The target was a nucleotide-binding protein from Thermoprotei: MQRKKTLRVLFDTNFLLLPARYNLNIIEGIADLLNSPYEPVVLYSTIRELRKLAERGGKIGRFSRLALKICEKLVILNDAEIEGDVDQKIVELATKLGLIVATNDVELRRKLREKGVSVIFFREKDRRLDIEGDPYYNK

The starting binder was a nanobody, numbered sequentially: EVQLVESGGGVVQPGGSLRLSCVASRIDFDFYNMAWYRQTPGNQRDWLATIKNSGRTRYADSVKGRFTVSRDNAKNTVYLQMNSLRPEDTALYYCRDSLGFYWGQGTLVTVSS

The two are predicted to dock like this:
Amino acid sequence: MQRKKTLRVLFDTNFLLLPARYNLNIIEGIADLLNSPYEPVVLYSTIRELRKLAERGGKIGRFSRLALKICEKLVILNDAEIEGDVDQKIVELATKLGLIVATNDVELRRKLREKGVSVIFFREKDRRLDIEGDPYYNK
Amino acid sequence: EVQLVESGGGVVQPGGSLRLSCVASRIDFDFYNMAWYRQTPGNQRDWLATIKNSGRTRYADSVKGRFTVSRDNAKNTVYLQMNSLRPEDTALYYCRDSLGFYWGQGTLVTVSS
């Protein structure tokens, strides 16, 4: 029996900063990596975090404002009812909803992998996107 | 090359306090989350705390309420304030960047009478 669901990829804060830092098209890059169309999503809490960073001066402020522009193209998941910090919300929602998570935080990646959640990450040394886990395994 | 240098370890009595520092060089510090770990002989390094570039913090249950992580981006420095220290906090303490590529040499904390 074939799967009919579109893959969904949840982006965290540090991953959304990559396009400006490295001149990347993360949306298209992930489609290429998955060899499949997918729905890019973001938590409301992640957008709030980016807004705080966007208030700073220097590169971090500028790159965060560009990340917020990317978020205008994403589906926003409402996480207001979920307790805990943003990383806890990401783990809970990704596990419950079968989301792939795109993140460059090694501790979040470790926690997600313990729960069987596939993780997309950027290898800064090689400037390549990669994935850990089977994106079609989580039914 | 990126370097992370921890300092501030030492010997303290139970119930005492220490403040650890970790200075990062040759890194765009503002873009990285920073974390503290500790290691006892024969064990894996245990995660203790993370501070995000946004300032948001997370703590392991074993240190929540006793340890506070903070950062000073102007000094490329992350701190760990350790209060109410216990003998089981005796360990080699490390900082780490969020990508997991770089470790410091560690700073030793000994909690004993």
């Amino acid at each position: 029996m074939q799967r009919k669901k579109t893959l969904r990829v949840l982006f965290d804060t540090n991953f959304l900063l990559l396009p400006a830092r490295y001149n990347l098209n993360i949306i298209e890059g992930i489609a290429d990596l998955l060899n499949s169309p997918y729905e890019p999503v973001v938590l409301y809490s992640t957008i709030r975090e980016l807004r705080k960073l966007a208030e700073r001066g220097g590169k971090i402020g500028r790159f965060s404002r560009l990340a917020l522009k990317i978020c205008e193209k994403l589906v926003i998941l409402n996480d207001a009812e979920i307790e805990g910090d943003v990383d806890q919300k990401i783990v809970e929602l990704a596990t419950k909803l079968g989301l792939i998570v795109a993140t460059n935080d090694v501790e979040l990646r470790r926690k997600l992998r313990e729960k069987g959640v596939s993780v997309i990450f950027f290898r800064e040394k090689d400037r390549r996107l990669d994935i850990e886990g089977d994106p079609y395994y989580n039914k | 090359e990126v370097q992370l240098v921890e300092s501030g370890g030492g010997v303290v009595q139970p119930g005492g306090s220490l403040r650890l520092s970790c200075v990062a060089s040759r890194i765009d510090f503002d873009f990285y989350n920073m974390a503290w770990y500790r290691q006892t002989p024969g064990n894996q390094r245990d995660w203790l705390a993370t501070i995000k570039n946004s300032g948001r913090t997370r703590y392991a249950d074993s240190v929540k309420g006793r340890f506070t992580v903070s950062r000073d981006n102007a000094k490329n420095t992350v701190y760990l304030q350790m209060n109410s220290l216990r003998p089981e906090d005796t360990a080699l303490y490390y900082c780490r960047d969020s990508l997991g590529f770089y470790w410091g040499q560690g700073t030793l904390v000994t909690v004993s009478s």

No binding was measured; every structure and effect described here was predicted.

The first mutant, with methionine in place of binder Leu99 and leucine in place of Phe101, both in CDR3, was flagged for a possible gain in predicted affinity. The starting nanobody had no reliable placement on the target, whereas Met99 now lay against target Asn104 and Glu124, and Leu101 against Glu124. Neither edit could be credited alone, and both entered the baseline, the best design so far.

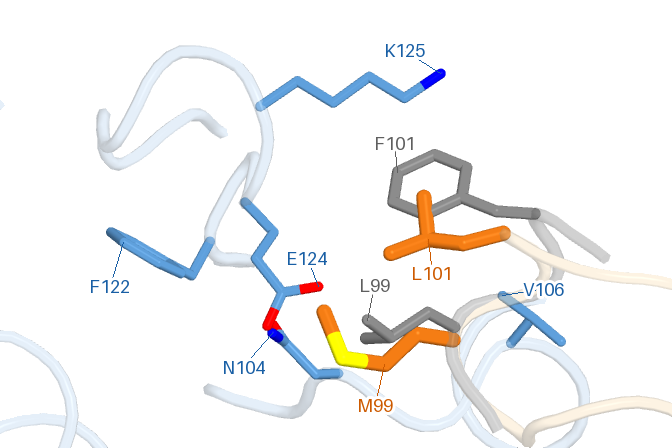
Methionine in place of Leu99 and leucine in place of Phe101 near target Asn104 and Glu124, with old side chains gray, new ones orange and target residues blue. These views use one predicted model apiece and draw its polar contacts as dashes; the discussion ignores those that don't recur across predictions.

What alanine in place of CDR3 Ser98 did to modelled binding was strengthen it. Both residues formed a backbone-to-backbone hydrogen bond with target Val106. Elsewhere, binder Lys52 gained a salt bridge to target Glu49, while binder Tyr32 and Asn33 lost hydrogen bonds to target Arg21 and Asp105, respectively. The benefit may have come from this wider rearrangement. Alanine was retained.

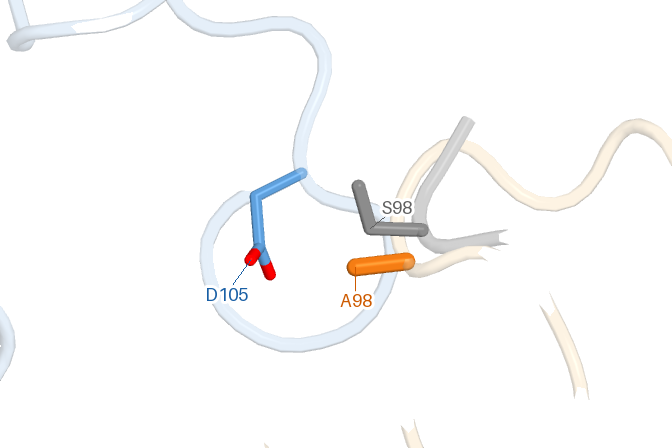
Alanine in place of Ser98, beside target Asp105.

Binding was examined for lysine in place of binder Ala98, and the prediction was a large loss relative to the baseline. Alanine had bonded to the backbone of target Val106, but the mutant could not be placed reliably. A long, charged side chain probably did not fit there, and the edit was dropped.

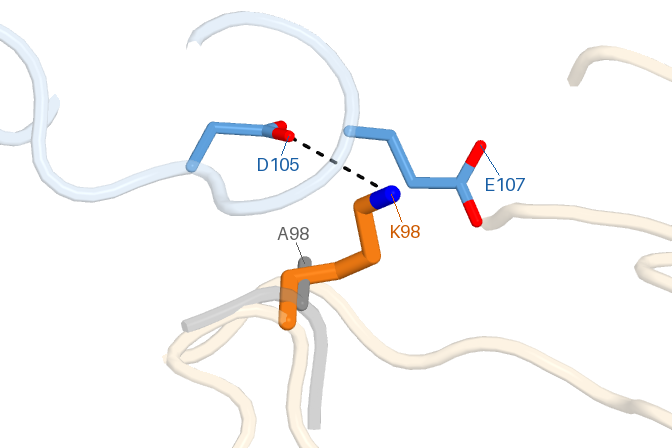
Lysine in place of Ala98, with target Asp105 and Glu107.

Serine in place of CDR2 Arg56 was flagged for a possible gain in computed affinity. Both side chains only grazed target Glu49, so the contacts did not explain the improvement. Serine joined the baseline.

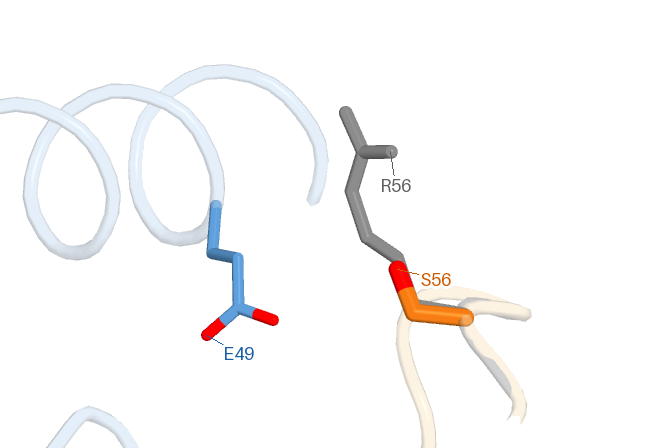
Serine in place of binder Arg56, near target Glu49.

Histidine in place of CDR1 Phe31 weakened predicted binding severely. Phenylalanine had nestled against target Leu17, Arg21, Lys59, Ile60 and Phe63, with a backbone hydrogen bond to Asn14; the mutant had no dependable binding mode. The more polar ring was probably ill suited to this largely hydrophobic patch flanked by positive charges. The baseline was unchanged.

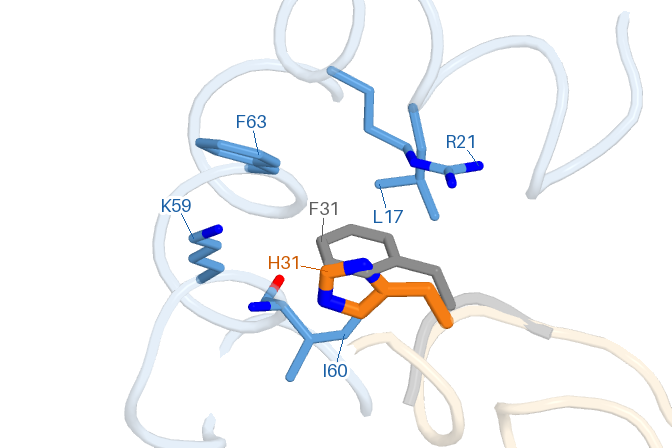
Histidine in place of Phe31, overlaid on the earlier pose with target Leu17, Ile60 and Phe63.

For histidine in place of CDR3 Leu101, the computed binding result was approximate parity with the baseline. Histidine rested against target Glu124, which leucine only brushed in the baseline model, yet the closer contact brought no evident advantage. Leucine stayed.

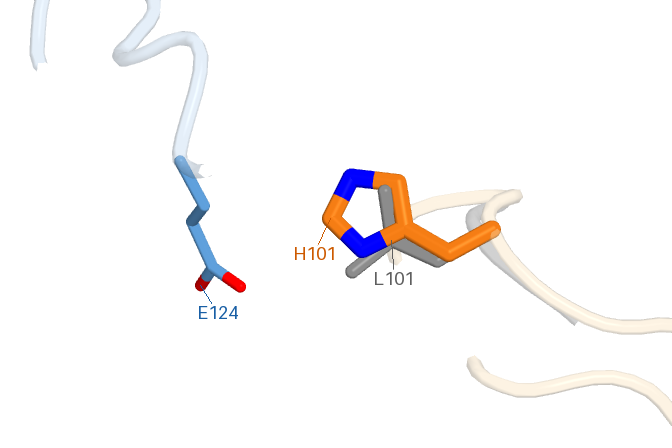
Histidine in place of Leu101, beside target Glu124.

Leucine in place of binder Phe31 drew a flag for a possible gain in predicted affinity. Leucine kept the contacts with target Arg21, Lys59, Ile60 and Phe63 but gave up Leu17 and the backbone bond to Asn14. Meanwhile, binder Asp28 came against target Lys59, and binder Ser54 gained packing and a hydrogen bond with target Glu49. A smaller side chain that was still hydrophobic may have let the loops settle better. The edit was carried forward.

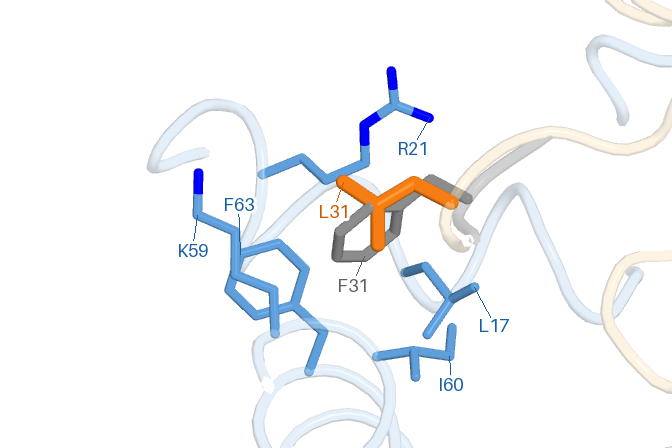
Leucine in place of Phe31, among target Arg21, Lys59, Ile60 and Phe63.

What asparagine in place of CDR2 Arg58 and leucine in place of CDR3 Gly100 did to expected binding was weaken it sharply. Arg58 had lain against target Asp85 and Asp87 and formed salt bridges with Asp87 and Asp105, while Gly100 had scarcely reached target Val106. No trustworthy complex remained. Lost charge pairing, added bulk at the glycine, or both could have been responsible, and neither edit was kept.

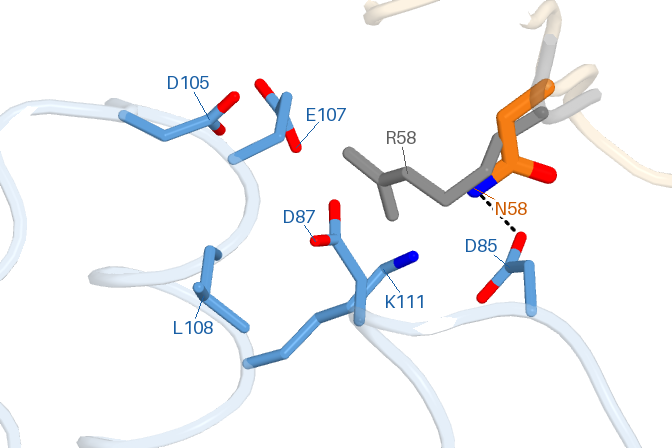
Asparagine in place of Arg58, with target Asp85, Asp87 and Asp105.

Binding was assessed for lysine in place of Arg96 with valine in place of Ala98, both in CDR3, and the prediction fell far below the baseline. Arg96 had made only marginal contact with target Val106, the backbone partner of Ala98, and the mutant's placement was uncertain. Branched valine may have crowded that backbone pairing, although its effect was not isolated. Both edits were discarded.

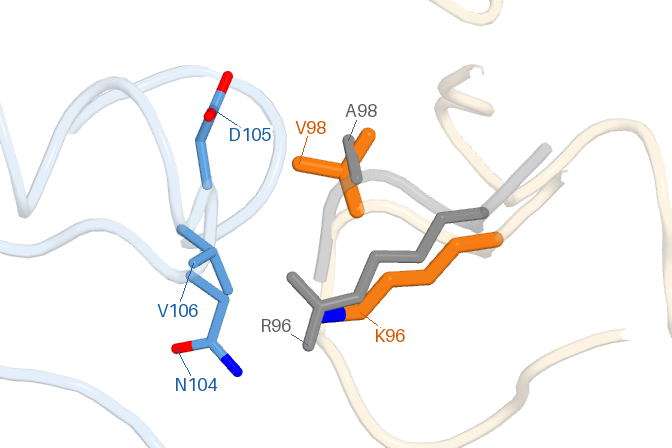
Lysine in place of Arg96 and valine in place of Ala98, near target Asn104, Asp105 and Val106.

Lysine in place of CDR2 Ser54 was flagged for a possible large loss of predicted affinity. Serine had hydrogen-bonded to target Glu49 and sat against both Glu49 and Leu53; with lysine, no convincing arrangement emerged. Although lysine can pair with glutamate, its length probably outweighed any charge benefit here. Serine remained.

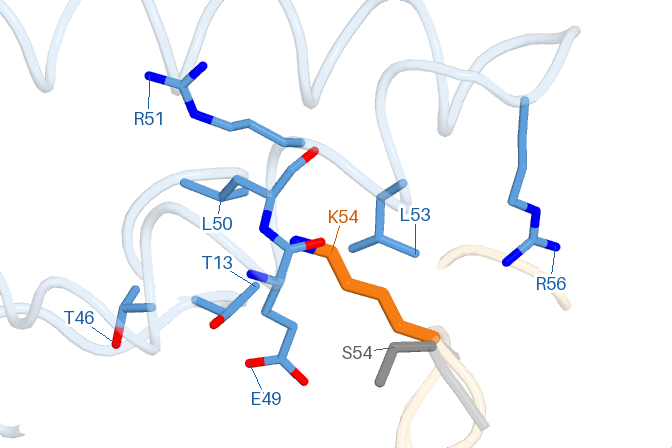
Lysine in place of Ser54, overlaid on the earlier pose with target Glu49 and Leu53.

Tyrosine in place of binder Ala98 greatly weakened modelled binding. It preserved the backbone bond to target Val106 and added contacts with Asn14, Asn104 and Asp105, while binder Arg58 gained a salt bridge to target Asp85. However, binder Ser54 lost its packing against target Glu49 and Leu53, suggesting that the bulky ring shifted the nanobody at the expense of CDR2. The baseline kept alanine.

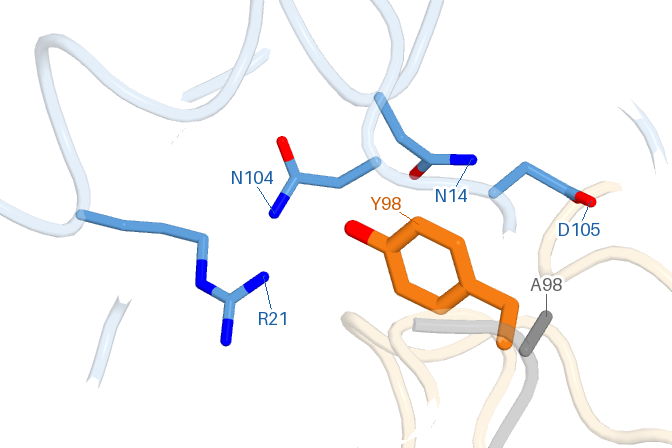
Tyrosine in place of Ala98, with target Asn14, Asn104 and Asp105.

When binding was computed for proline in place of binder Ala98, the result was a heavy loss against the baseline. The complex with its backbone bond to target Val106 gave way to an uncertain placement. Proline lacks an amide hydrogen and restricts the backbone, either of which could have disrupted that pairing. It was not adopted.

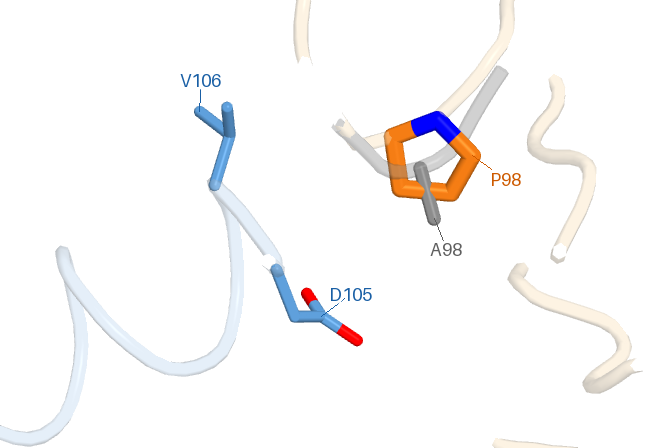
Proline in place of Ala98, beside target Asp105 and Val106.

Valine in place of CDR1 Leu31, together with arginine in place of CDR2 Asn53, was flagged for a possible steep drop in predicted affinity. Leu31 had contacted target Arg21, Lys59, Ile60 and Phe63, while Asn53 had rested on target Leu53 and made a backbone hydrogen bond to target Arg56. The mutant lacked a credible binding mode. Valine may have been too short or arginine too large, but the two could not be separated, and both were dropped.

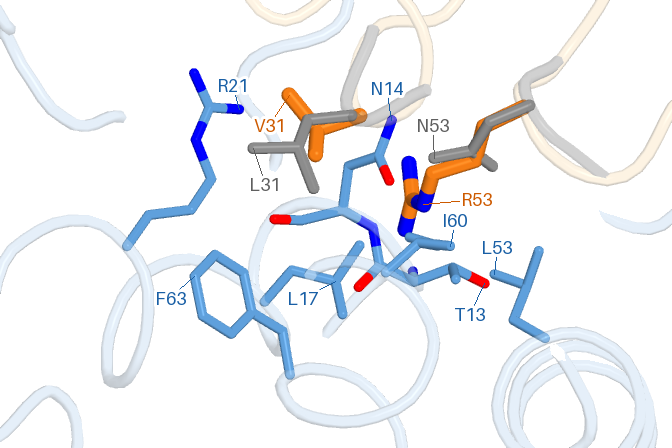
Valine in place of Leu31 and arginine in place of Asn53, overlaid on the earlier pose with target Leu53, Ile60 and Phe63.

What serine in place of CDR1 Tyr32 did to predicted binding was weaken it greatly. In the baseline, tyrosine was again hydrogen-bonded to target Arg21, which serine hardly reached. Binder Asp28 and Leu31 also lost packing against target Lys59, as did binder Asp30 against target Ile60, although binder Arg96 gained contact with target Val106. Tyrosine probably helped hold CDR1 in position, and it was retained.

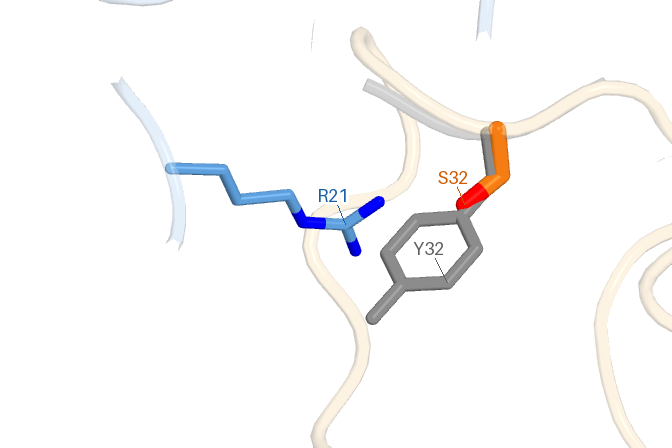
Serine in place of Tyr32, near target Arg21.

Binding was examined for arginine in place of CDR2 Lys52 with asparagine in place of CDR3 Met99, and the prediction was a gain over the baseline. Arginine kept lysine's salt bridges to target Glu49 and Asp87. Asparagine preserved methionine's contact with target Asn104 and added hydrogen bonds to target Asn14 and Glu124. An amide plausibly suited these polar neighbours, though neither edit was tested alone. Both were kept.

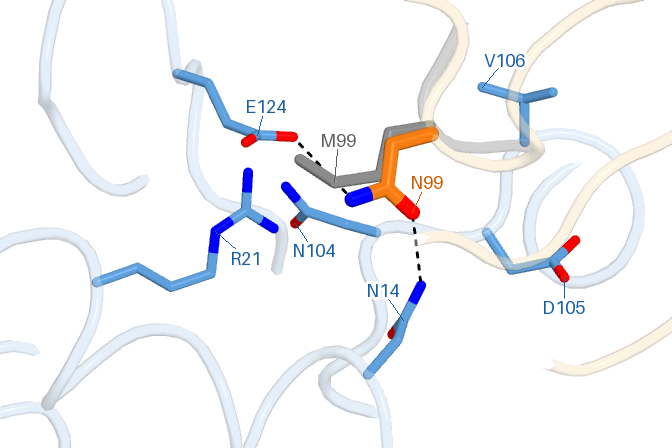
Asparagine in place of Met99, with target Asn14, Asn104 and Glu124.

That mutant was the best overall, with a confidently modelled interface and far better predicted binding than the start: EVQLVESGGGVVQPGGSLRLSCVASRIDFDLYNMAWYRQTPGNQRDWLATIRNSGSTRYADSVKGRFTVSRDNAKNTVYLQMNSLRPEDTALYYCRDANGLYWGQGTLVTVSS

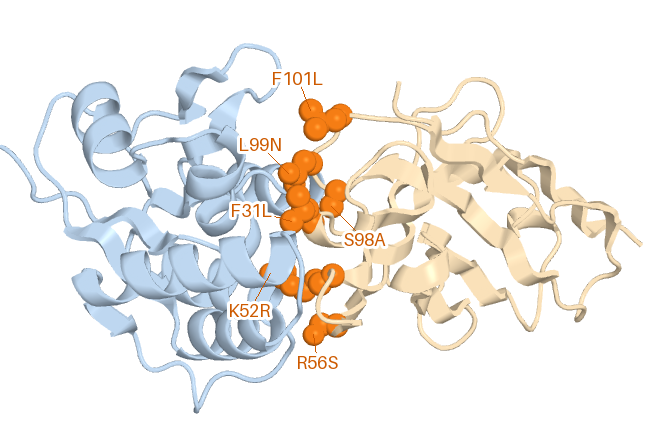
The whole complex, with the target pale blue, the binder pale orange and side chains differing from the start as orange spheres.

In CDR1, the predictions favored hydrophobic leucine at position 31 against target Lys59, Ile60 and Phe63, and tyrosine at 32 reaching target Arg21. In CDR2, they favored positive side chains at 52 and 58 facing target Glu49, Asp87 and Asp105, a small hydrogen-bonding residue at 54, and serine over arginine at 56. In CDR3, they favored small alanine at 98, paired with the backbone of target Val106, and the best design had polar asparagine at 99 and leucine at 101 beside target Glu124. Binder Asp28 formed a salt bridge with target Lys59, and framework Tyr37 and Trp47 met target Glu107, but these were never varied.

The predictions argued against bulk or proline at binder position 98, histidine at 31, serine at 32 and lysine at 54. Replacing Arg58 or putting valine at 31 also appeared risky, though only from paired edits. Extra contacts at one position did not by themselves improve predicted binding.